A phenylalanine on a loop stood out in an otherwise arginine-rich site on the target, a YlxR family protein from Cyanophyceae. The binder was a 66-residue miniprotein with two helices joined by a loop. All structures and binding outcomes described here were predicted by computer, and none was measured.

Target sequence: MPQNYRRCVSCRKLDHRNSFWRIVRVFPSQQLQLDQGMGRSVYLCPQADCLKLAQKKDRLGRSLRLTVPESFYQVLWLRLQSSNSPEAAASSPAVEPAHSNLSSSEDWLKDRQEQN

Starting binder sequence: SLRLEALKNDEEDTMEYYRRFSEEMRQNPGKYSAGDVMQFIIEHYEFMREARREIAEEEAKIAAQQ

The predicted pose of the binder on its target:
């Protein structure tokens, strides 16, 4: 498989990794993140059918070996609704869900503010 | 089979993650503690062992169908 190609965990489409959402089990915290972070990852087409199958069959949880909370799937569904245009899908990095990760990560956000 | 190919792709992704983390450590000395590195190595071994077990089980199922 080419170095920058991945398969969707649901439909198995082989494409450049930029065509997919990347769901990351972040090392070492083991928290789930979307698109960013160092950790074991799975890739998912930004499409309703692929997200439905991943949720129904627990494909994210099986591949990442953790329980995926329902709230994470809700984040994915909301992102899908906001990115249902071809141009928006190409610019997915602009849709950063910074506020969706509120647990013990306040040091990341508050300490990063220069006015702190 | 499609399942077997998916399992082999998961094994390849696990190896790619190991390569990326190794490169990350070389480029960023001191970012990860020795404890973090040991945790990474242990988890990588466990993921590889499980990935290979799933492949072997699927291969056995396919062989049993013939």
């Amino acid at each position: 498989m080419p170095q920058n190609y991945r398969r969707c965990v649901s439909c198995r489409k082989l494409d450049h990794r930029n065509s997919f959402w990347r769901i990351v089990r972040v090392f070492p915290s083991q928290q789930l993140q979307l698109d960013q972070g160092m950790g074991r990852s799975v890739y998912l087409c930004p499409q309703a059918d692929c997200l439905k199958l991943a949720q129904k069959k627990d494909r994210l949880g099986r591949s990442l070996r953790l329980t995926v909370p329902e709230s994470f799937y809700q984040v994915l569904w909301l992102r899908l609704q906001s990115s249902n245009s071809p141009e928006a899908a190409a610019s997915s990095p602009a849709v950063e869900p910074a506020h969706s990760n509120l647990s013990s990560s306040e040091d990341w956000l508050k300490d990063r503010q220069e006015q702190n | 089979s499609l399942r077997l190919e998916a399992l082999k792709n998961d094994e390849e992704d696990t190896m790619e993650y190991y390569r990326r983390f190794s490169e990350e450590m070389r480029q960023n000395p001191g970012k990860y503690s020795a404890g973090d590195v040991m945790q990474f190595i242990i988890e990588h071994y466990e993921f590889m062992r499980e990935a290979r077990r799933e492949i072997a089980e699927e291969e056995a199922k396919i062989a049993a169908q013939q």

That phenylalanine, target F27, lay against binder F21, Y32, D36, Q39 and F40. The binder's first helix also touched target R7 and the loop from M38 to R40, while its second reached target R65. Each step edited the current lead, initially this starting design, and was compared with it.

## Step 1: T14R

T14R, in the first helix, was predicted to be deleterious. The threonine had formed a hydrogen bond with target R40, whereas the arginine variant could not be placed reliably. A long, positive side chain was probably ill suited to such a basic neighbourhood.

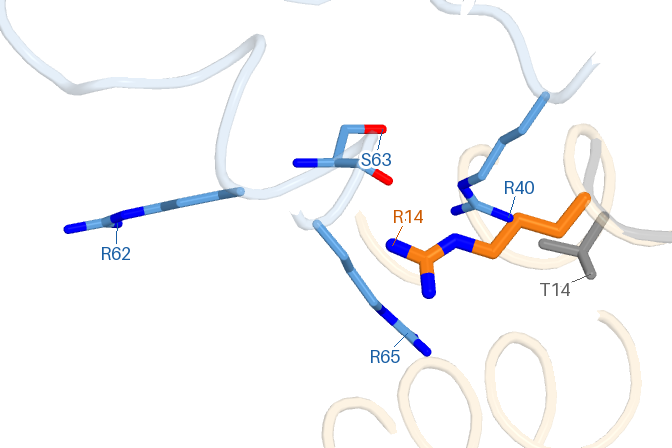
T14R near target R40, R62, S63 and R65, overlaid on the earlier pose, with the old side chain gray, the new one orange and target residues blue. Dashes in these pictures mark polar contacts in a single prediction; a bond that most other predictions lack is treated as absent in the text.

## Step 2: R3L

R3L made predicted binding much stronger, and the variant became the current lead. Near the start of the first helix, the arginine had sat close to the like charge of target R62. In a shifted pose, leucine rested against target R7 and L14, and binder N9 gained a hydrogen bond to the backbone of target Y5. Relief of repulsion and new nonpolar contact probably both contributed.

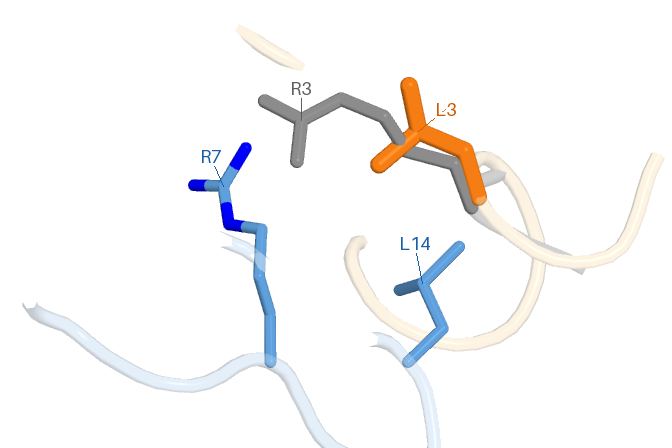
R3L with target R7 and L14, the old binder overlaid on the new pose.

## Step 3: A6V

A6V, one turn along the helix, was predicted to be beneficial and was carried forward. Alanine had touched only target R6, while valine reached Y5, R6, R7 and L14 on the target's strands. Its two extra methyl groups apparently filled this surface better, even though binder T14 lost its hydrogen bond to target R40.

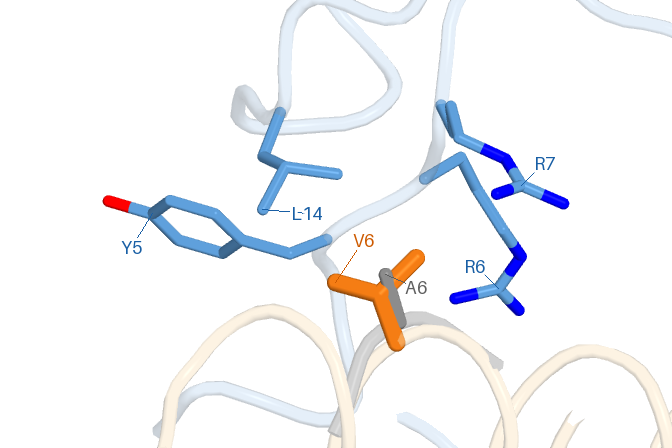
A6V among target Y5, R6, R7 and L14.

## Step 4: E43D

With E43D in the second helix, predicted binding was much weaker. The glutamate had formed a salt bridge with target R25, and no dependable pose emerged for the variant. Aspartate kept the charge on a side chain one methylene shorter, but the contacts did not establish why that cost so much in this design.

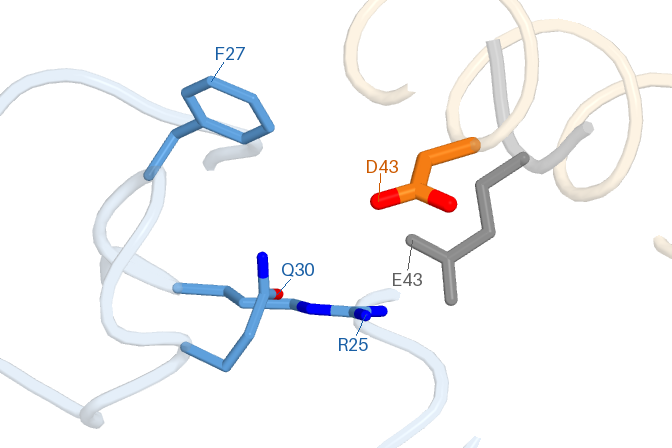
E43D near target R25, F27 and Q30.

## Step 5: E50D

E50D was predicted to be neutral, and the current lead stayed in place. Both acids formed a salt bridge from the second helix to target R65. A few contacts changed elsewhere, but this pairing seemed to tolerate the shorter reach, perhaps because the long arginine side chain could adjust.

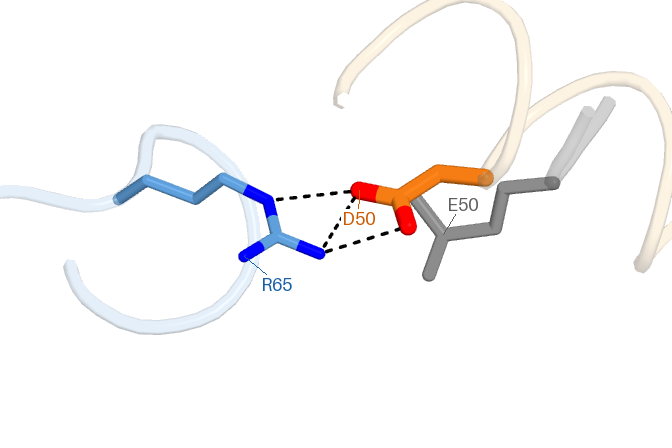
E50D beside target R65.

## Step 6: E46Q

Predicted binding weakened with E46Q. The glutamate, also in the second helix, had made another salt bridge with target R65. Glutamine instead lay against target F27, with the binder in a different pose. Since the two side chains were similar in size, loss of the negative charge was the likely cause.

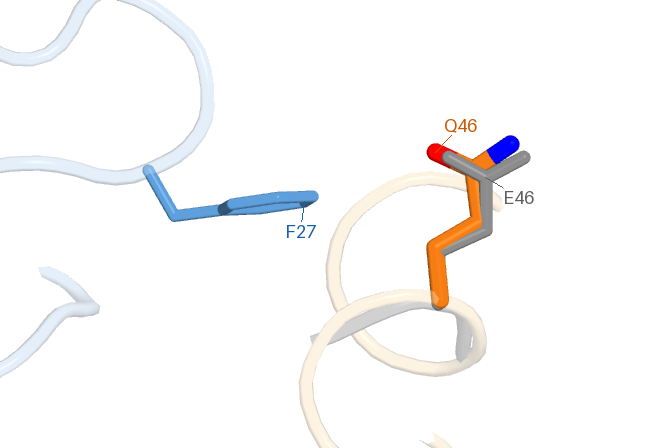
E46Q with target F27, the old binder overlaid on the new pose.

## Step 7: F21I

F21I was predicted to be strongly deleterious. The phenylalanine had projected from the first helix onto target F27, and with isoleucine the binder's placement became uncertain. Hydrophobicity alone appeared insufficient here, as a smaller, branched side chain could not offer the broad face of an aromatic ring.

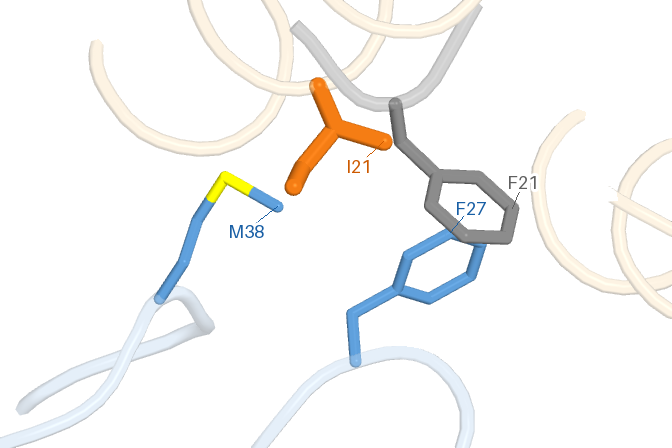
F21I near target F27 and M38.

## Step 8: L2A

L2A left predicted binding much weaker. At the tip of the first helix, leucine had nestled against target Y5 and L14. Alanine kept no consistent contact with the target, and the pose shifted. A single methyl group was presumably too short to anchor this end of the helix.

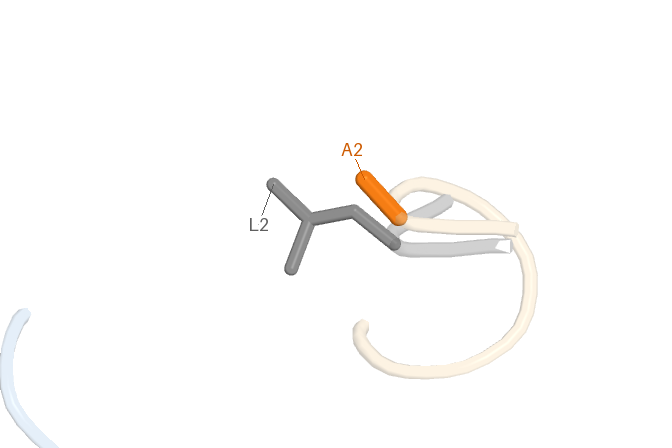
L2A, with the old binder overlaid on the new pose and no target residue near enough to be drawn.

## Step 9: Y17N

Y17N strengthened predicted binding and joined the edits in the current lead. Tyrosine, midway along the first helix, had touched target G39, R40 and W108. Asparagine stayed against G39 and added a hydrogen bond to its backbone, which suggested that a compact amide suited a loop left accessible by glycine.

Elsewhere, binder E24, Y32 and D36 gained contacts with target M38, F27 and P28, respectively, while contacts with W108 and R112 near the target's C-terminus were lost. The benefit may therefore have extended beyond the new bond.

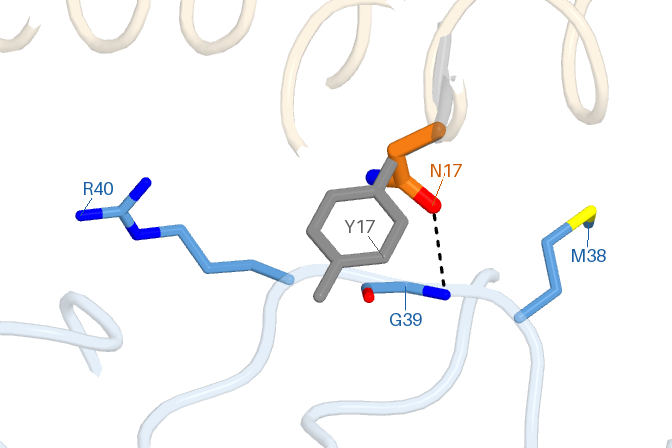
Y17N with target M38, G39 and R40, the old binder overlaid on the new pose.

## Step 10: N9W

N9W, in the first helix, was predicted to be highly deleterious. Asparagine had made hydrogen bonds to the backbone of target P2, Q3 and Y5. Tryptophan leaned on target R7 in a shifted pose, and binder L2 and L3 lost their hold on target L14. The bulky ring probably could neither reproduce the amide's bonds nor fit its space.

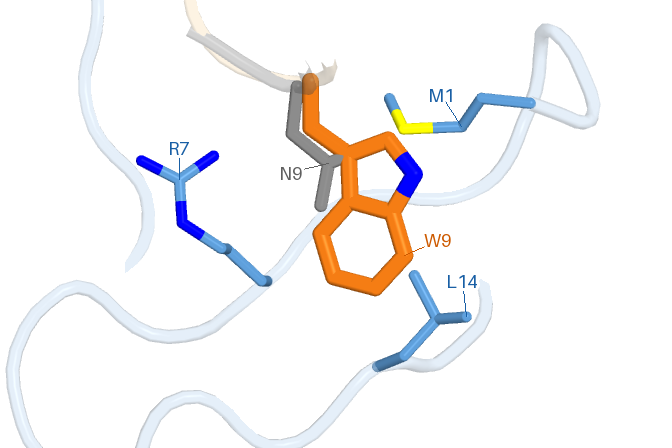
N9W with target M1, R7 and L14, the old binder overlaid on the new pose.

## Step 11: E54A

Predicted binding was essentially unchanged by E54A, which was not kept. The glutamate, late in the second helix, had formed salt bridges with target R7 and R12, and alanine made no lasting contact. The contacts did not explain this tolerance, although surface salt bridges often yield little once the cost of shedding water is paid.

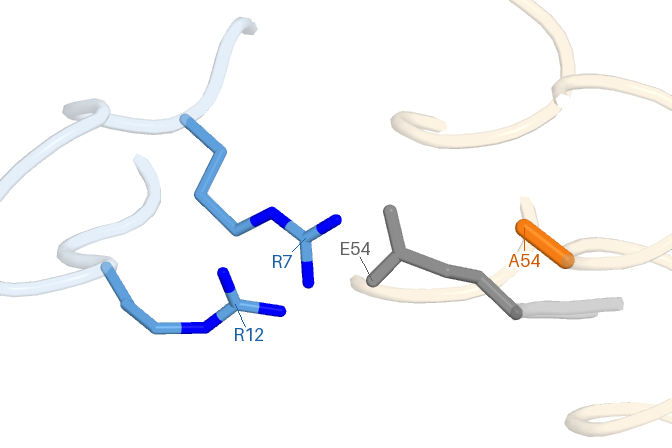
E54A near target R7 and R12.

## Step 12: L7D

Much weaker predicted binding followed L7D. The leucine had only grazed target R7, yet the variant had no reliable pose, so lost contact hardly accounted for the result. Aspartate, a poor helix former, may have disturbed the first helix or its packing against the second.

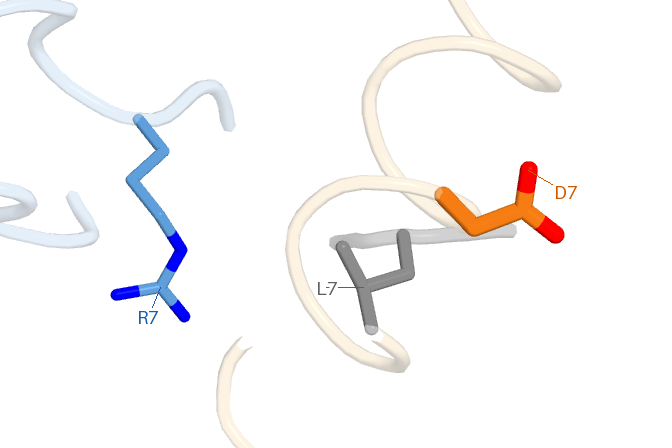
L7D beside target R7.

## Step 13: E50V

E50V was predicted to be strongly deleterious. In place of the salt bridge to target R65, valine made only glancing contact with R65 and L109. The pose shifted, and binder D36 came away from target F27 and P28. Given that aspartate had been tolerated, this position seemed to favor an acid of either length over a branched nonpolar group.

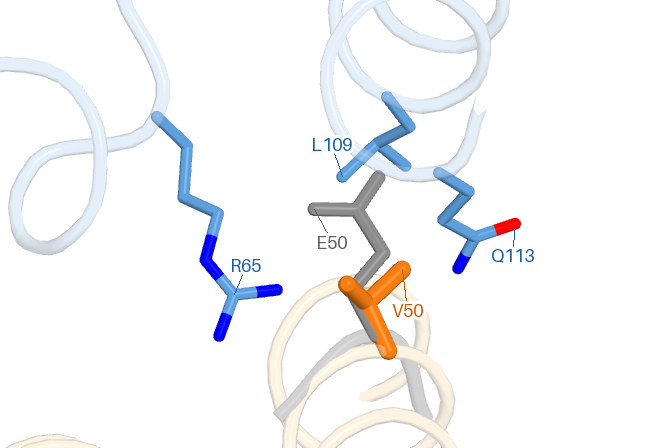
E50V with target R65, L109 and Q113, the old binder overlaid on the new pose.

## Step 14: V6M

V6M greatly weakened predicted binding. Valine had fitted among target Y5, R6, R7 and L14, whereas methionine met target R59 in a shifted pose. Binder L2 and L3 left target L14, and new salt bridges from binder D10 to target R40 and R65 did not compensate. If alanine had underfilled this space, methionine was probably too long for it.

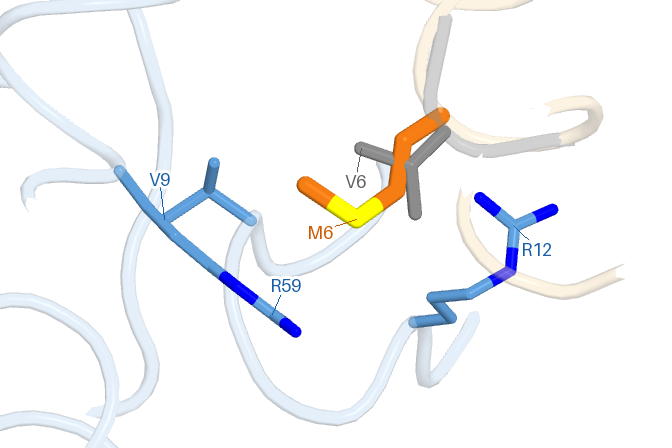
V6M with target V9, R12 and R59, the old binder overlaid on the new pose.

## Step 15: N17R

With N17R, predicted binding was far weaker. The hydrogen bond to the backbone of target G39 disappeared, and in a different pose arginine lay against target M38 and bonded to S103. Both its length and its positive charge may have kept it from the place asparagine had occupied.

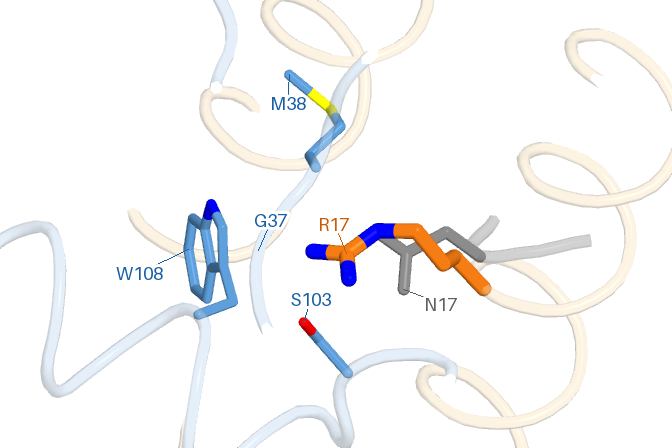
N17R with target G37, M38, S103 and W108, the old binder overlaid on the new pose.

## Step 16: E24D

E24D, late in the first helix, was predicted to be neutral and was not retained. Glutamate had rested on target M38, while aspartate had no persistent partner, and binder D36 lost touch with target P28. Neither contact appeared to contribute much.

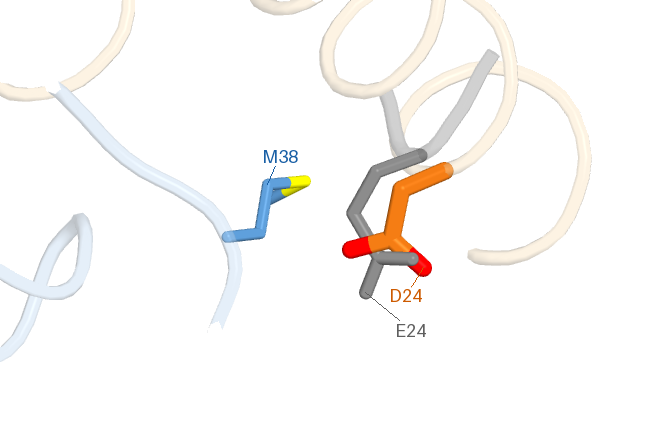
E24D beside target M38.

## Step 17: E43D

Tried again, now on the lead carrying Y17N, E43D left predicted binding about the same and was not kept. Aspartate preserved the salt bridge with target R25 and added one with R65, while binder E50 lost its own bridge to that arginine. This exchange may have balanced out. Only Y17N distinguished the background from that of step 4, so the edit's predicted effect seemed to depend on a residue in the other helix.

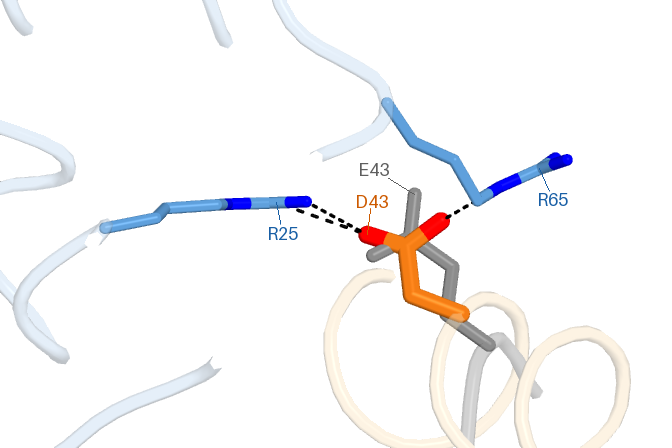
E43D with target R25 and R65.

## Step 18: L2W

L2W was predicted to be highly deleterious. Leucine's contacts with target Y5 and L14 gave way to tryptophan's with V9, R59 and R62. As the pose shifted, binder L3 and V6 parted from target L14 and Y5, respectively. Together with L2A, this suggested a patch suited to a medium-sized aliphatic side chain.

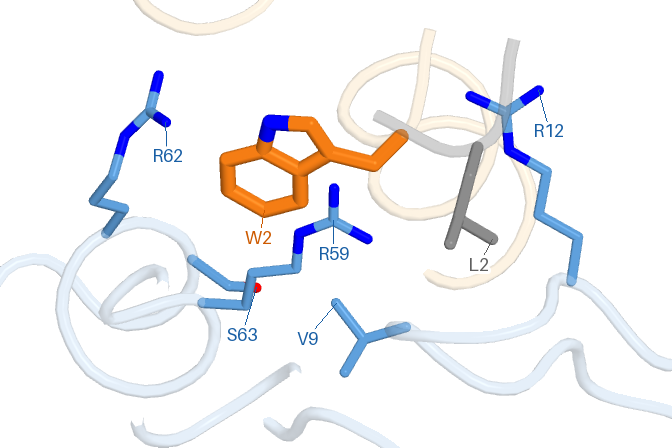
L2W with target V9, R12, R59, R62 and S63, the old binder overlaid on the new pose.

## The resulting design

The best design was R3L+A6V+Y17N, with much stronger predicted binding than the start and a confidently modelled interface.

Final binder sequence: SLLLEVLKNDEEDTMENYRRFSEEMRQNPGKYSAGDVMQFIIEHYEFMREARREIAEEEAKIAAQQ

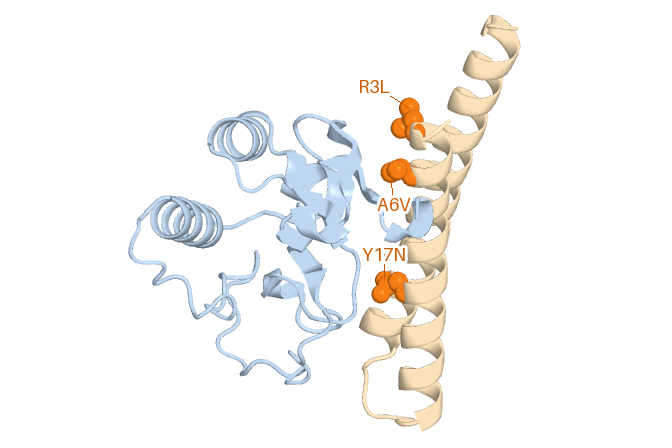
The whole final complex, with the target pale blue, the binder pale orange and the side chains of R3L+A6V+Y17N as orange spheres.

The predictions favored closely sized aliphatic side chains against the target's strands around Y5 and L14: leucine at binder positions 2 and 3, and valine at 6. They favored asparagine at 9 and 17, where a small amide could bond to the target's backbone, and an aromatic ring at 21 against target F27. Leucine at 7 was preferred to aspartate despite scant contact.

On the second helix, the predictions favored acids at 46 and 50 facing target R65. Glutamate at 43, opposite target R25, was the safer choice across backgrounds, while binder positions 24 and 54 tolerated the shorter residues tried. The choices to avoid were arginine at 3, 14 or 17 against this basic surface, removal of the acids facing target R65, and side chains too small or too large for the close fit at the start of the first helix.